The starting design is a 76-residue minibinder that rests two helices, a pair of strands and their adjoining loops against the tRNA-binding domain of the phenylalanine-tRNA ligase beta subunit from Chlamydia abortus.

Target sequence: SSSFSSIITAKIIQTLPHPNADKLVVATLFDGKQEHQVVCGAPNCRPDIIVPLALPGAKLHDHEGNPYTIKKSKLRGIESQGMCCGADELGFSHLQKTERGLFEFPANTPLGESAC

Starting binder: MEEELVESLREEGPQGRFRFENLVIEYRLRDDGRVEFRVREGRRSRLLKSVPAADYTEERLDELFDEIFLEVIEEQ

In silico complex, binder last:
């Protein structure tokens, strides 16, 4: 794969209901240095888990091998400063069998380090 | 759509992408000059909408994505 300089480990420290979309949450993630706000629709998005956070500028590939770049976005009026990732986004599908949602690192994983 | 936006979309891949449960909703410029909005589940995908790239700015594509994305997640 390509450069993954902007995909880092981050802990979800808070989730709040999205004011304009009932099935989403607004998550606050801490990367060891700063907080990031990300809109999330994963069923396991909850406080205290450590997940891969693709920051704006992170470069990934889809299932067809085409590149794409994560951008800051606004989803139903709420700014999202990146994307919380599942195993598919990191190429870890063999490690995350049938589970849906975000990839969860072990609880003692250092924050702010490369998630790949 | 401006020629600069078209070149950016070709080089960067999908410009709007959101993961909801096992679904990924995204849009991408195709070779025929149209932007396709799709929902993917694993290796399967379904076309949701196709618009001529020439009629849109990046901001308008993102606004359309926001509308389409909401419709998809509310159907779940």
């Amino acid at each position: 794969s390509s450069s993954f300089s902007s995909i880092i480990t981050a802990k979800i420290i808070q989730t709040l209901p999205h004011p304009n979309a009932d099935k989403l949450v607004v998550a606050t993630l801490f990367d060891g240095k700063q907080e990031h706000q990300v809109v999330c629709g994963a069923p396991n998005c909850r406080p205290d888990i450590i997940v891969p956070l693709a920051l704006p500028g992170a470069k990934l590939h889809d299932h067809e091998g085409n590149p794409y770049t994560i951008k800051k976005s606004k989803l139903r009026g709420i700014e999202s400063q990146g994307m919380c990732c599942g195993a598919d986004e990191l190429g870890f599908s063999h490690l995350q069998k049938t589970e849906r949602g975000l990839f969860e690192f072990p609880a003692n994983t250092p924050l702010g380090e490369s998630a790949c | 759509m401006e020629e600069e936006l078209v070149e950016s979309l070709r080089e960067e891949g999908p410009q709007g992408r959101f993961r909801f449960e096992n679904l990924v909703i995204e849009y991408r410029l195709r070779d025929d000059g149209r932007v396709e909005f799709r929902v993917r589940e694993g290796r399967r995908s379904r076309l949701l909408k196709s618009v001529p790239a020439a009629d849109y700015t990046e901001e308008r594509l993102d606004e359309l994505f926001d509308e389409i994305f909401l419709e998809v997640i509310e159907e779940q």

Nothing here is measured: the structures are predicted, and every verdict on binding reflects how a model rates the interface.

On the binder's first strand, F18 and F20 settle around target L24, R19 pairs with target E89, and the adjacent E21 makes a backbone hydrogen bond to target G41. The second helix covers target L75 and R76, while the first helix and its following loop meet target Y68, T69 and K71. This design is the current lead until a mutant ranks above it and takes its place.

We begin with F20M, at a phenylalanine that lies against target K23, L24 and G41. The mutant ranks lower than the starting design, and the model cannot place it with confidence. Methionine is hydrophobic too, but its flexible chain may be a poor substitute for a flat ring.

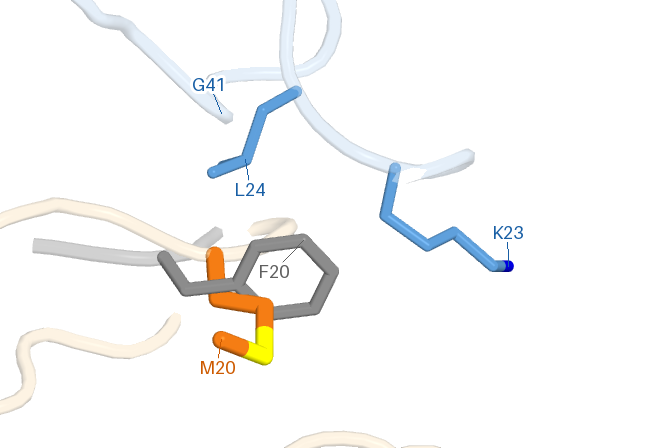
F20M beside target K23, L24 and G41, with the old side chain in gray, the new one in orange and target residues in blue. These views use one predicted model apiece and draw its polar contacts as dashes; the text follows the consensus of the predictions, so the two can differ.

F20Q puts a polar amide in place of the same ring, again facing target K23, L24 and G41. It underperforms in silico, with no dependable pose. Glutamine probably offers too little nonpolar surface to the target's leucine and the carbon stem of its lysine.

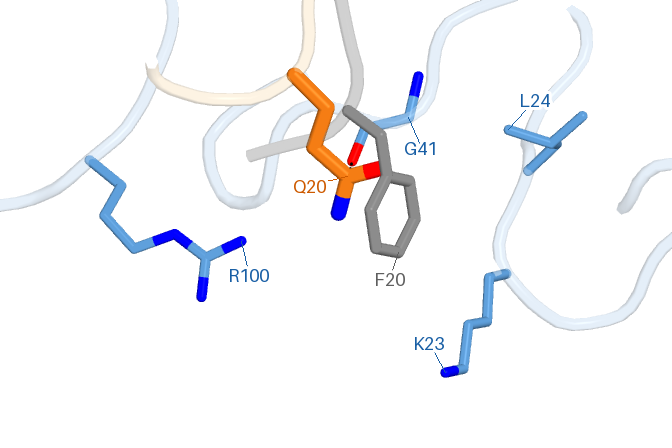
F20Q with target K23, L24, G41 and R100.

On the second helix, D66V replaces an aspartate that touches target L75 and holds target R76 by a salt bridge and a hydrogen bond to its backbone. This mutant ranks higher and becomes the current lead. Valine keeps only the L75 contact, and binder E74 now pairs with R76. Binder R40 gains a hydrogen bond to target H63, while F18 trades target L24, V39 and C40 for S73. A nonpolar neighbor plausibly suits L75 better, especially when another acid can serve the arginine.

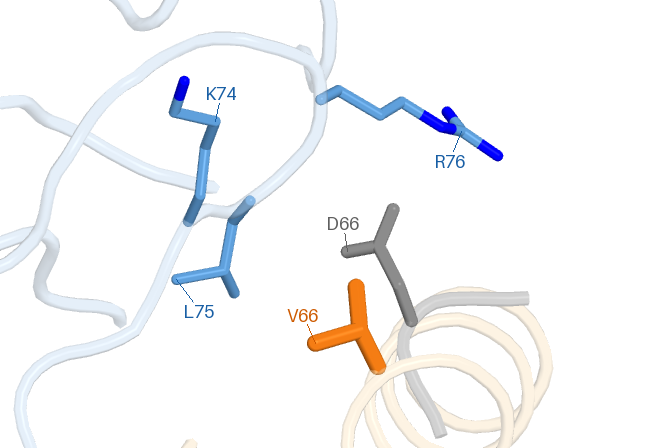
D66V with target K74, L75 and R76.

E11M changes a first-helix glutamate that makes no consistent contact with the target. The result ranks far lower, and its placement becomes uncertain. The contacts do not explain this, though a greasy side chain may be unwelcome where a charged one was.

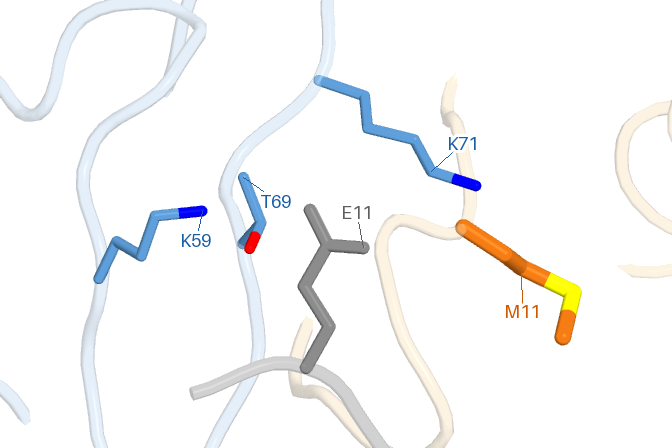
E11M laid onto the earlier design's pose, near target K59, T69 and K71.

L70Y swaps the second-helix leucine that leans on target R76 for tyrosine. In silico it underperforms badly, leaving no reliable pose to inspect. The rigid ring may be too bulky for this spot.

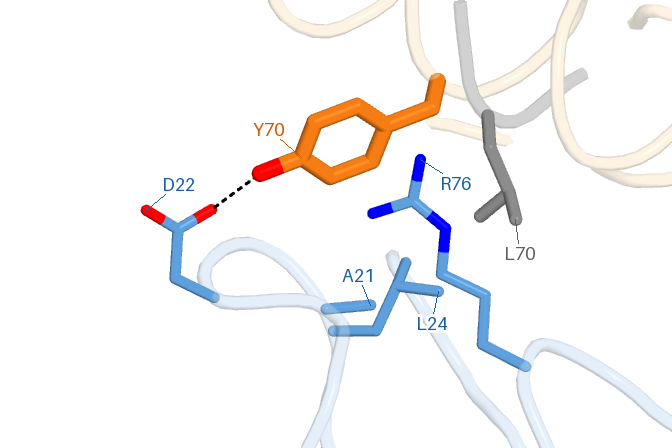
L70Y with target A21, D22, L24 and R76.

R60E reverses a charge on the second helix, at a position with no lasting target contact. It outperforms the current lead in silico and is carried forward with D66V. The glutamate finds no partner either, but binder S8 gains a hydrogen bond to target K59, and E12 adds contacts with target Y68 and the T69 backbone. The benefit looks indirect, perhaps a better charge match to the target's lysines and arginines.

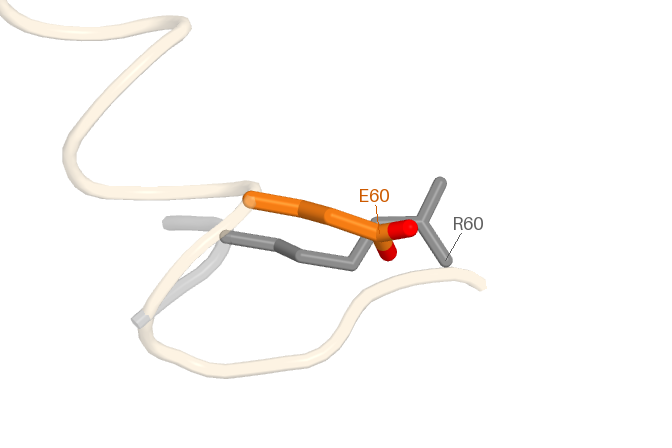
R60E, with no target residue close enough to draw.

E67D+L70M alters two neighbors of target R76: the glutamate forms a salt bridge with it and the leucine rests against it. The ranking holds about level, so neither mutation is kept. D67 loses the bridge, while M70 touches both R76 and target A21. Binder S8 and V66 also let go of target K59 and L75, respectively. Gains and losses may cancel, or each may matter little.

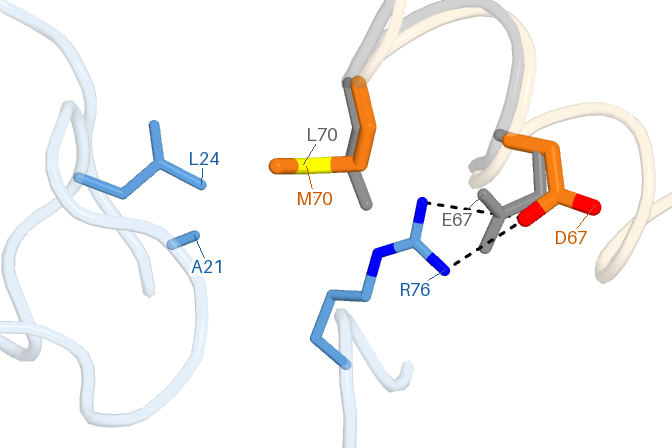
E67D+L70M with target A21, L24 and R76.

F20L tries a branched aliphatic side chain where the ring meets target K23, L24 and G41. It ranks far below the current lead, and the model settles on no convincing arrangement. Together with methionine and glutamine, leucine suggests that this site prefers an aromatic shape and that hydrophobicity alone is not enough.

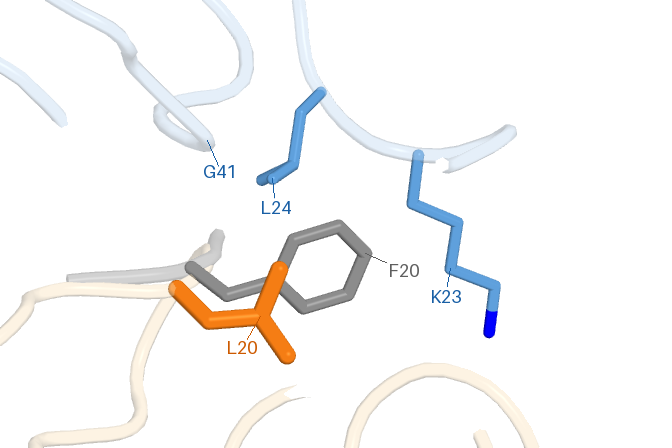
F20L with target K23, L24 and G41.

E4N+Y27D changes a first-helix glutamate with no regular target partner and a second-strand tyrosine that grazes target K71. The pair underperforms in silico. Neither new residue engages the target, and the S8 and E12 contacts that arrived with R60E disappear, although binder R28 gains a salt bridge to target E64. Losing the tyrosine might disturb the binder's own packing, but the two effects cannot be separated.

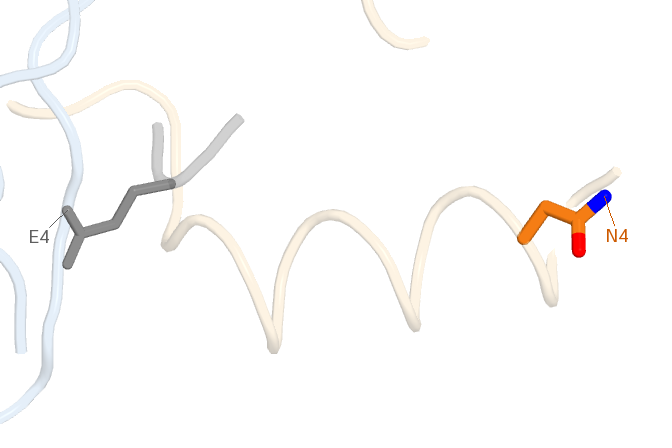
E4N, with the old binder laid onto the new pose and no target residue near enough to show.

In F18I+R40N, the outgoing phenylalanine sits on target S73 and L75, and the third-strand arginine bonds with target H63 and D88. The mutant ranks much lower. Its pose shifts: I18 touches target L24 and L75, N40 only brushes H63, and first-helix contacts with target K59, Y68 and T69 are lost. The missing ring, the missing salt bridge to D88, or both could be responsible.

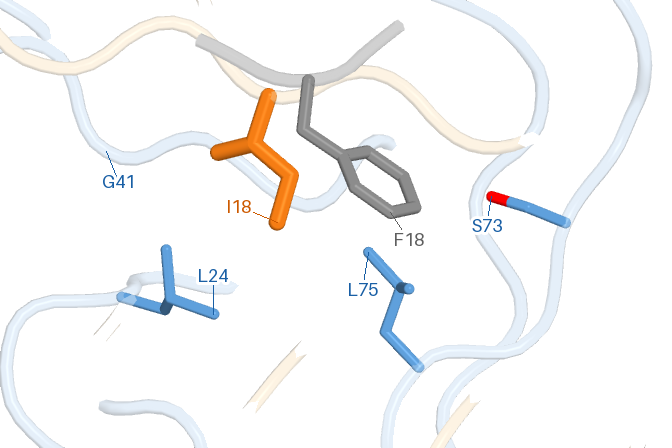
F18I with target L24, G41, S73 and L75.

R19I+R28K replaces two arginines. Binder R19 pairs with target D88 and E89, while R28 pairs with target D62 and contacts N66 and the P67 backbone. This combination ranks lower. I19 lies against target M83 and E89, and K28 turns to target E64, which binder R30 releases. Putting a nonpolar group where two acids had a positive partner is a likely cost, though this mutant does not isolate it.

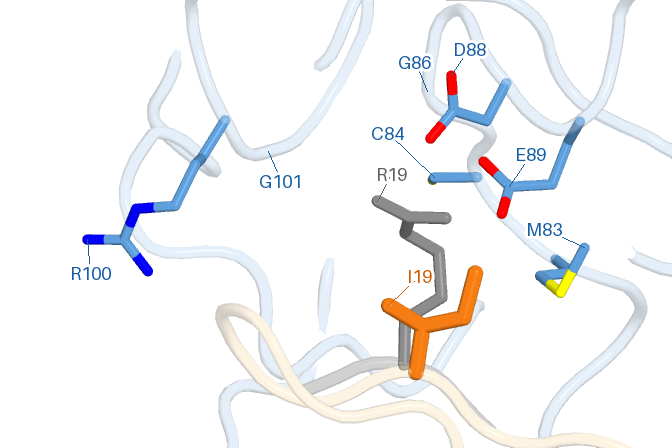
R19I with nearby target residues, including M83, D88 and E89.

S8K replaces the first-helix serine that hydrogen bonds to target K59. It outperforms in silico and joins D66V and R60E in the current lead. The lysine sits near target K71, a meeting of like charges that is unlikely to help by itself. However, binder P14 now rests on target Y68 and bonds backbone to backbone with target T69, while E12 holds T69 through its own backbone in place of its side chain. Better seating of this loop may account for the gain.

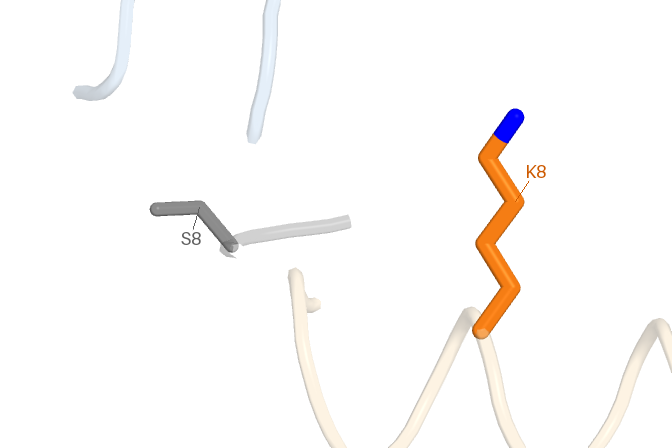
S8K, with the old binder laid onto the new pose and no target residue within drawing range.

E11R+F20Y combines a charge reversal at a position lacking stable target contacts with a hydroxyl added to the ring that touches target K23 and G41. The mutant ranks higher, and both mutations are kept. R11 has no steady partner, and Y20 retains the phenylalanine's contacts. Binder R28 gains a hydrogen bond to the target's P67 backbone as R17 loses one to target Y68. Neither mutation can claim the credit alone, but the result fits a preference for a ring at 20 and a charged residue at 11.

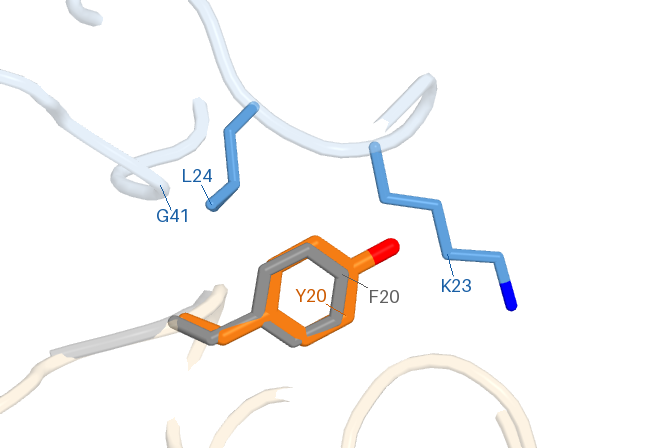
F20Y with target K23, L24 and G41.

D31E lengthens an acidic loop residue that has no persistent contact with the target. The ranking is essentially unchanged, and the current lead stays. Binder R17 recovers its bond to target Y68, but E31 itself remains unengaged, as one might expect of a conservative swap outside the interface.

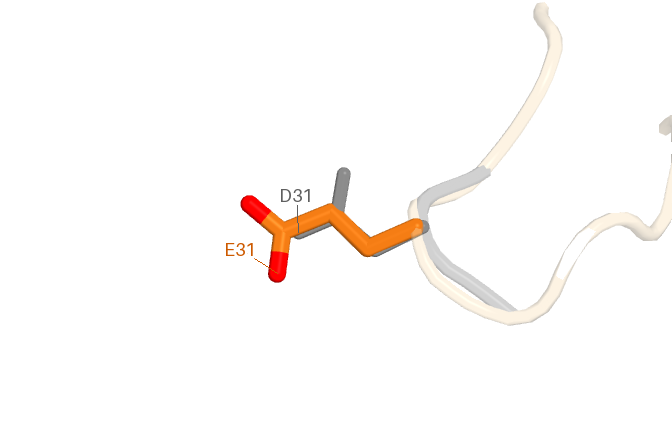
D31E, with no target residue near enough to appear.

F18D+E74Y removes the ring lying on target S73 and L75 along with the glutamate paired with target R76. It underperforms by a wide margin in silico. Y74 nestles against target A21, D22 and K23 and forms hydrogen bonds there, but D18 hardly reaches target V39, L75 and M83. Binder R17 also loses target M83 and D88, and Q15 loses target K71. A charge in that nonpolar patch is a plausible culprit, although the lost R76 bridge may contribute.

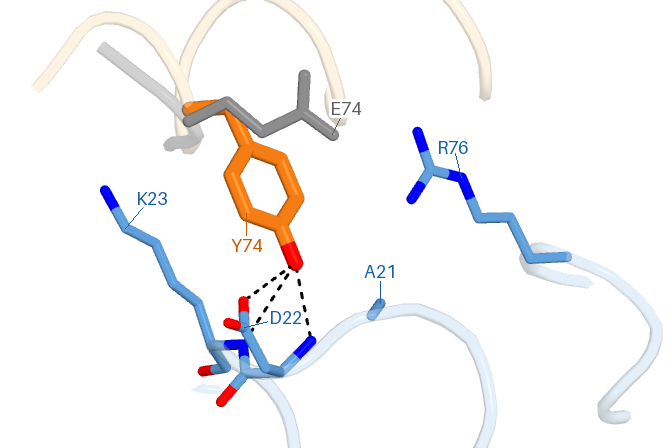
E74Y with target A21, D22, K23 and R76.

E58M exchanges a second-helix glutamate, salt-bridged to target K71, for an uncharged chain. The mutant ranks lower. Methionine only skims K71, and binder K8 is no longer close to that lysine either. The simplest reading is that K71 favors an acidic partner here.

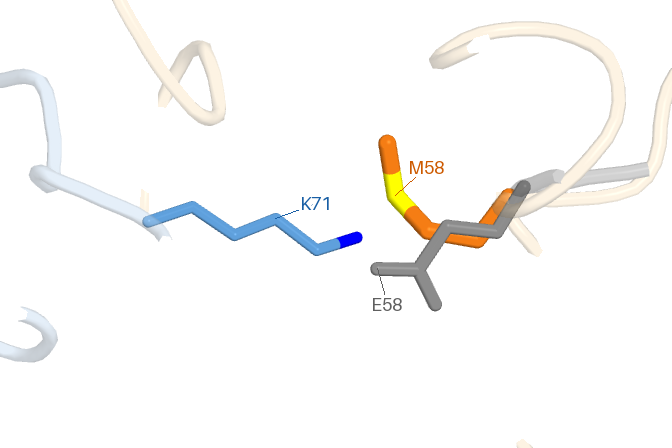
E58M with target K71.

E12D shortens a residue whose backbone hydrogen bonds to target T69. It performs about as well as the current lead in silico and is not adopted. Aspartate preserves the bond, which needs no particular side chain, and adds a salt bridge to target K59. Binder R17 again bonds to target Y68, but these additions apparently bring little.

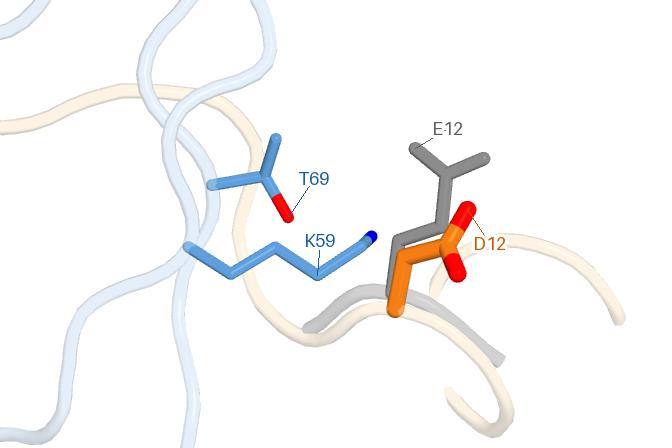
E12D with target K59 and T69.

R28L takes away the arginine that engages target D62, N66 and the P67 backbone. The ranking scarcely moves, so the current lead keeps R28. Leucine makes no sustained target contact, while binder R17 regains its bond to target Y68. The arginine's contacts seem dispensable, which points toward R19I as the costlier half of R19I+R28K.

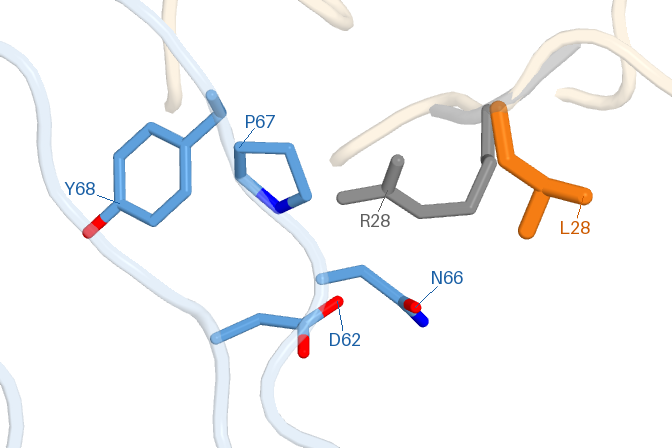
R28L with target D62, N66, P67 and Y68.

E12R+R19G changes the glutamate whose backbone holds target T69 and the arginine that bridges target D88 and E89. This mutant ranks far lower. R12 lands near the like charge of target K71, G19 makes only glancing contact with target G41, and binder R17 loses its own bridge to D88. Abandoning the acidic pair probably hurts, though charge repulsion or a strand loosened by glycine could add to the damage.

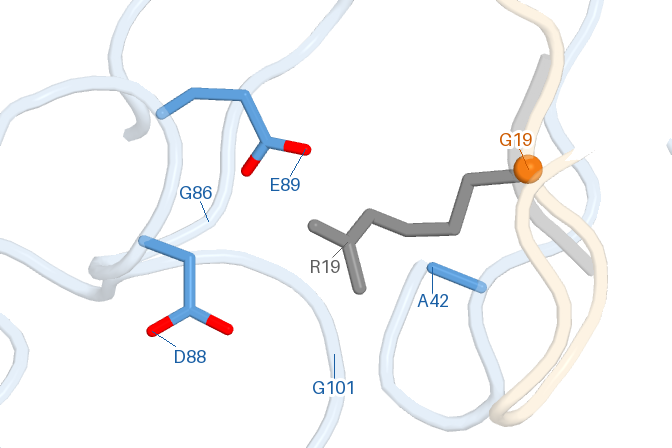
R19G with target A42, G86, D88, E89 and G101.

The best design overall is S8K+E11R+F20Y+R60E+D66V. It ranks far higher than the starting design, and its interface is predicted with confidence.

Final binder: MEEELVEKLRREGPQGRFRYENLVIEYRLRDDGRVEFRVREGRRSRLLKSVPAADYTEEELDELFVEIFLEVIEEQ

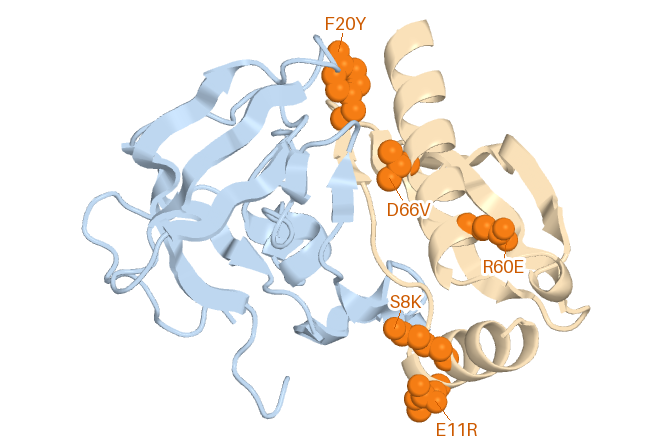
The final complex, with the target in pale blue, the binder in pale orange and side chains that differ from the start as orange spheres.

Against this target, the predictions favor a first strand with a positive charge between two rings. Binder position 20 does best with phenylalanine or tyrosine against target K23 and G41. Phenylalanine at 18 covers target S73 and L75, and arginine at 19 joins R17 in pairing with target D88 and E89, although the evidence for 18 and 19 comes only from double mutants. Backbone hydrogen bonds to target T69 and G41 flank this strand in the model.

On the second helix, the predictions favor an acid at 58 for target K71 and a small nonpolar residue at 66 for target L75, with binder L70 and E74 attending to target R76. They also favor lysine at 8 and glutamate at 60, apparently for indirect reasons, and leave room for change at 28 and 31. They argue against nonaromatic residues at 20, tyrosine at 70, methionine at 11 or 58, and combinations that strip the ring from 18 or the charge from 19.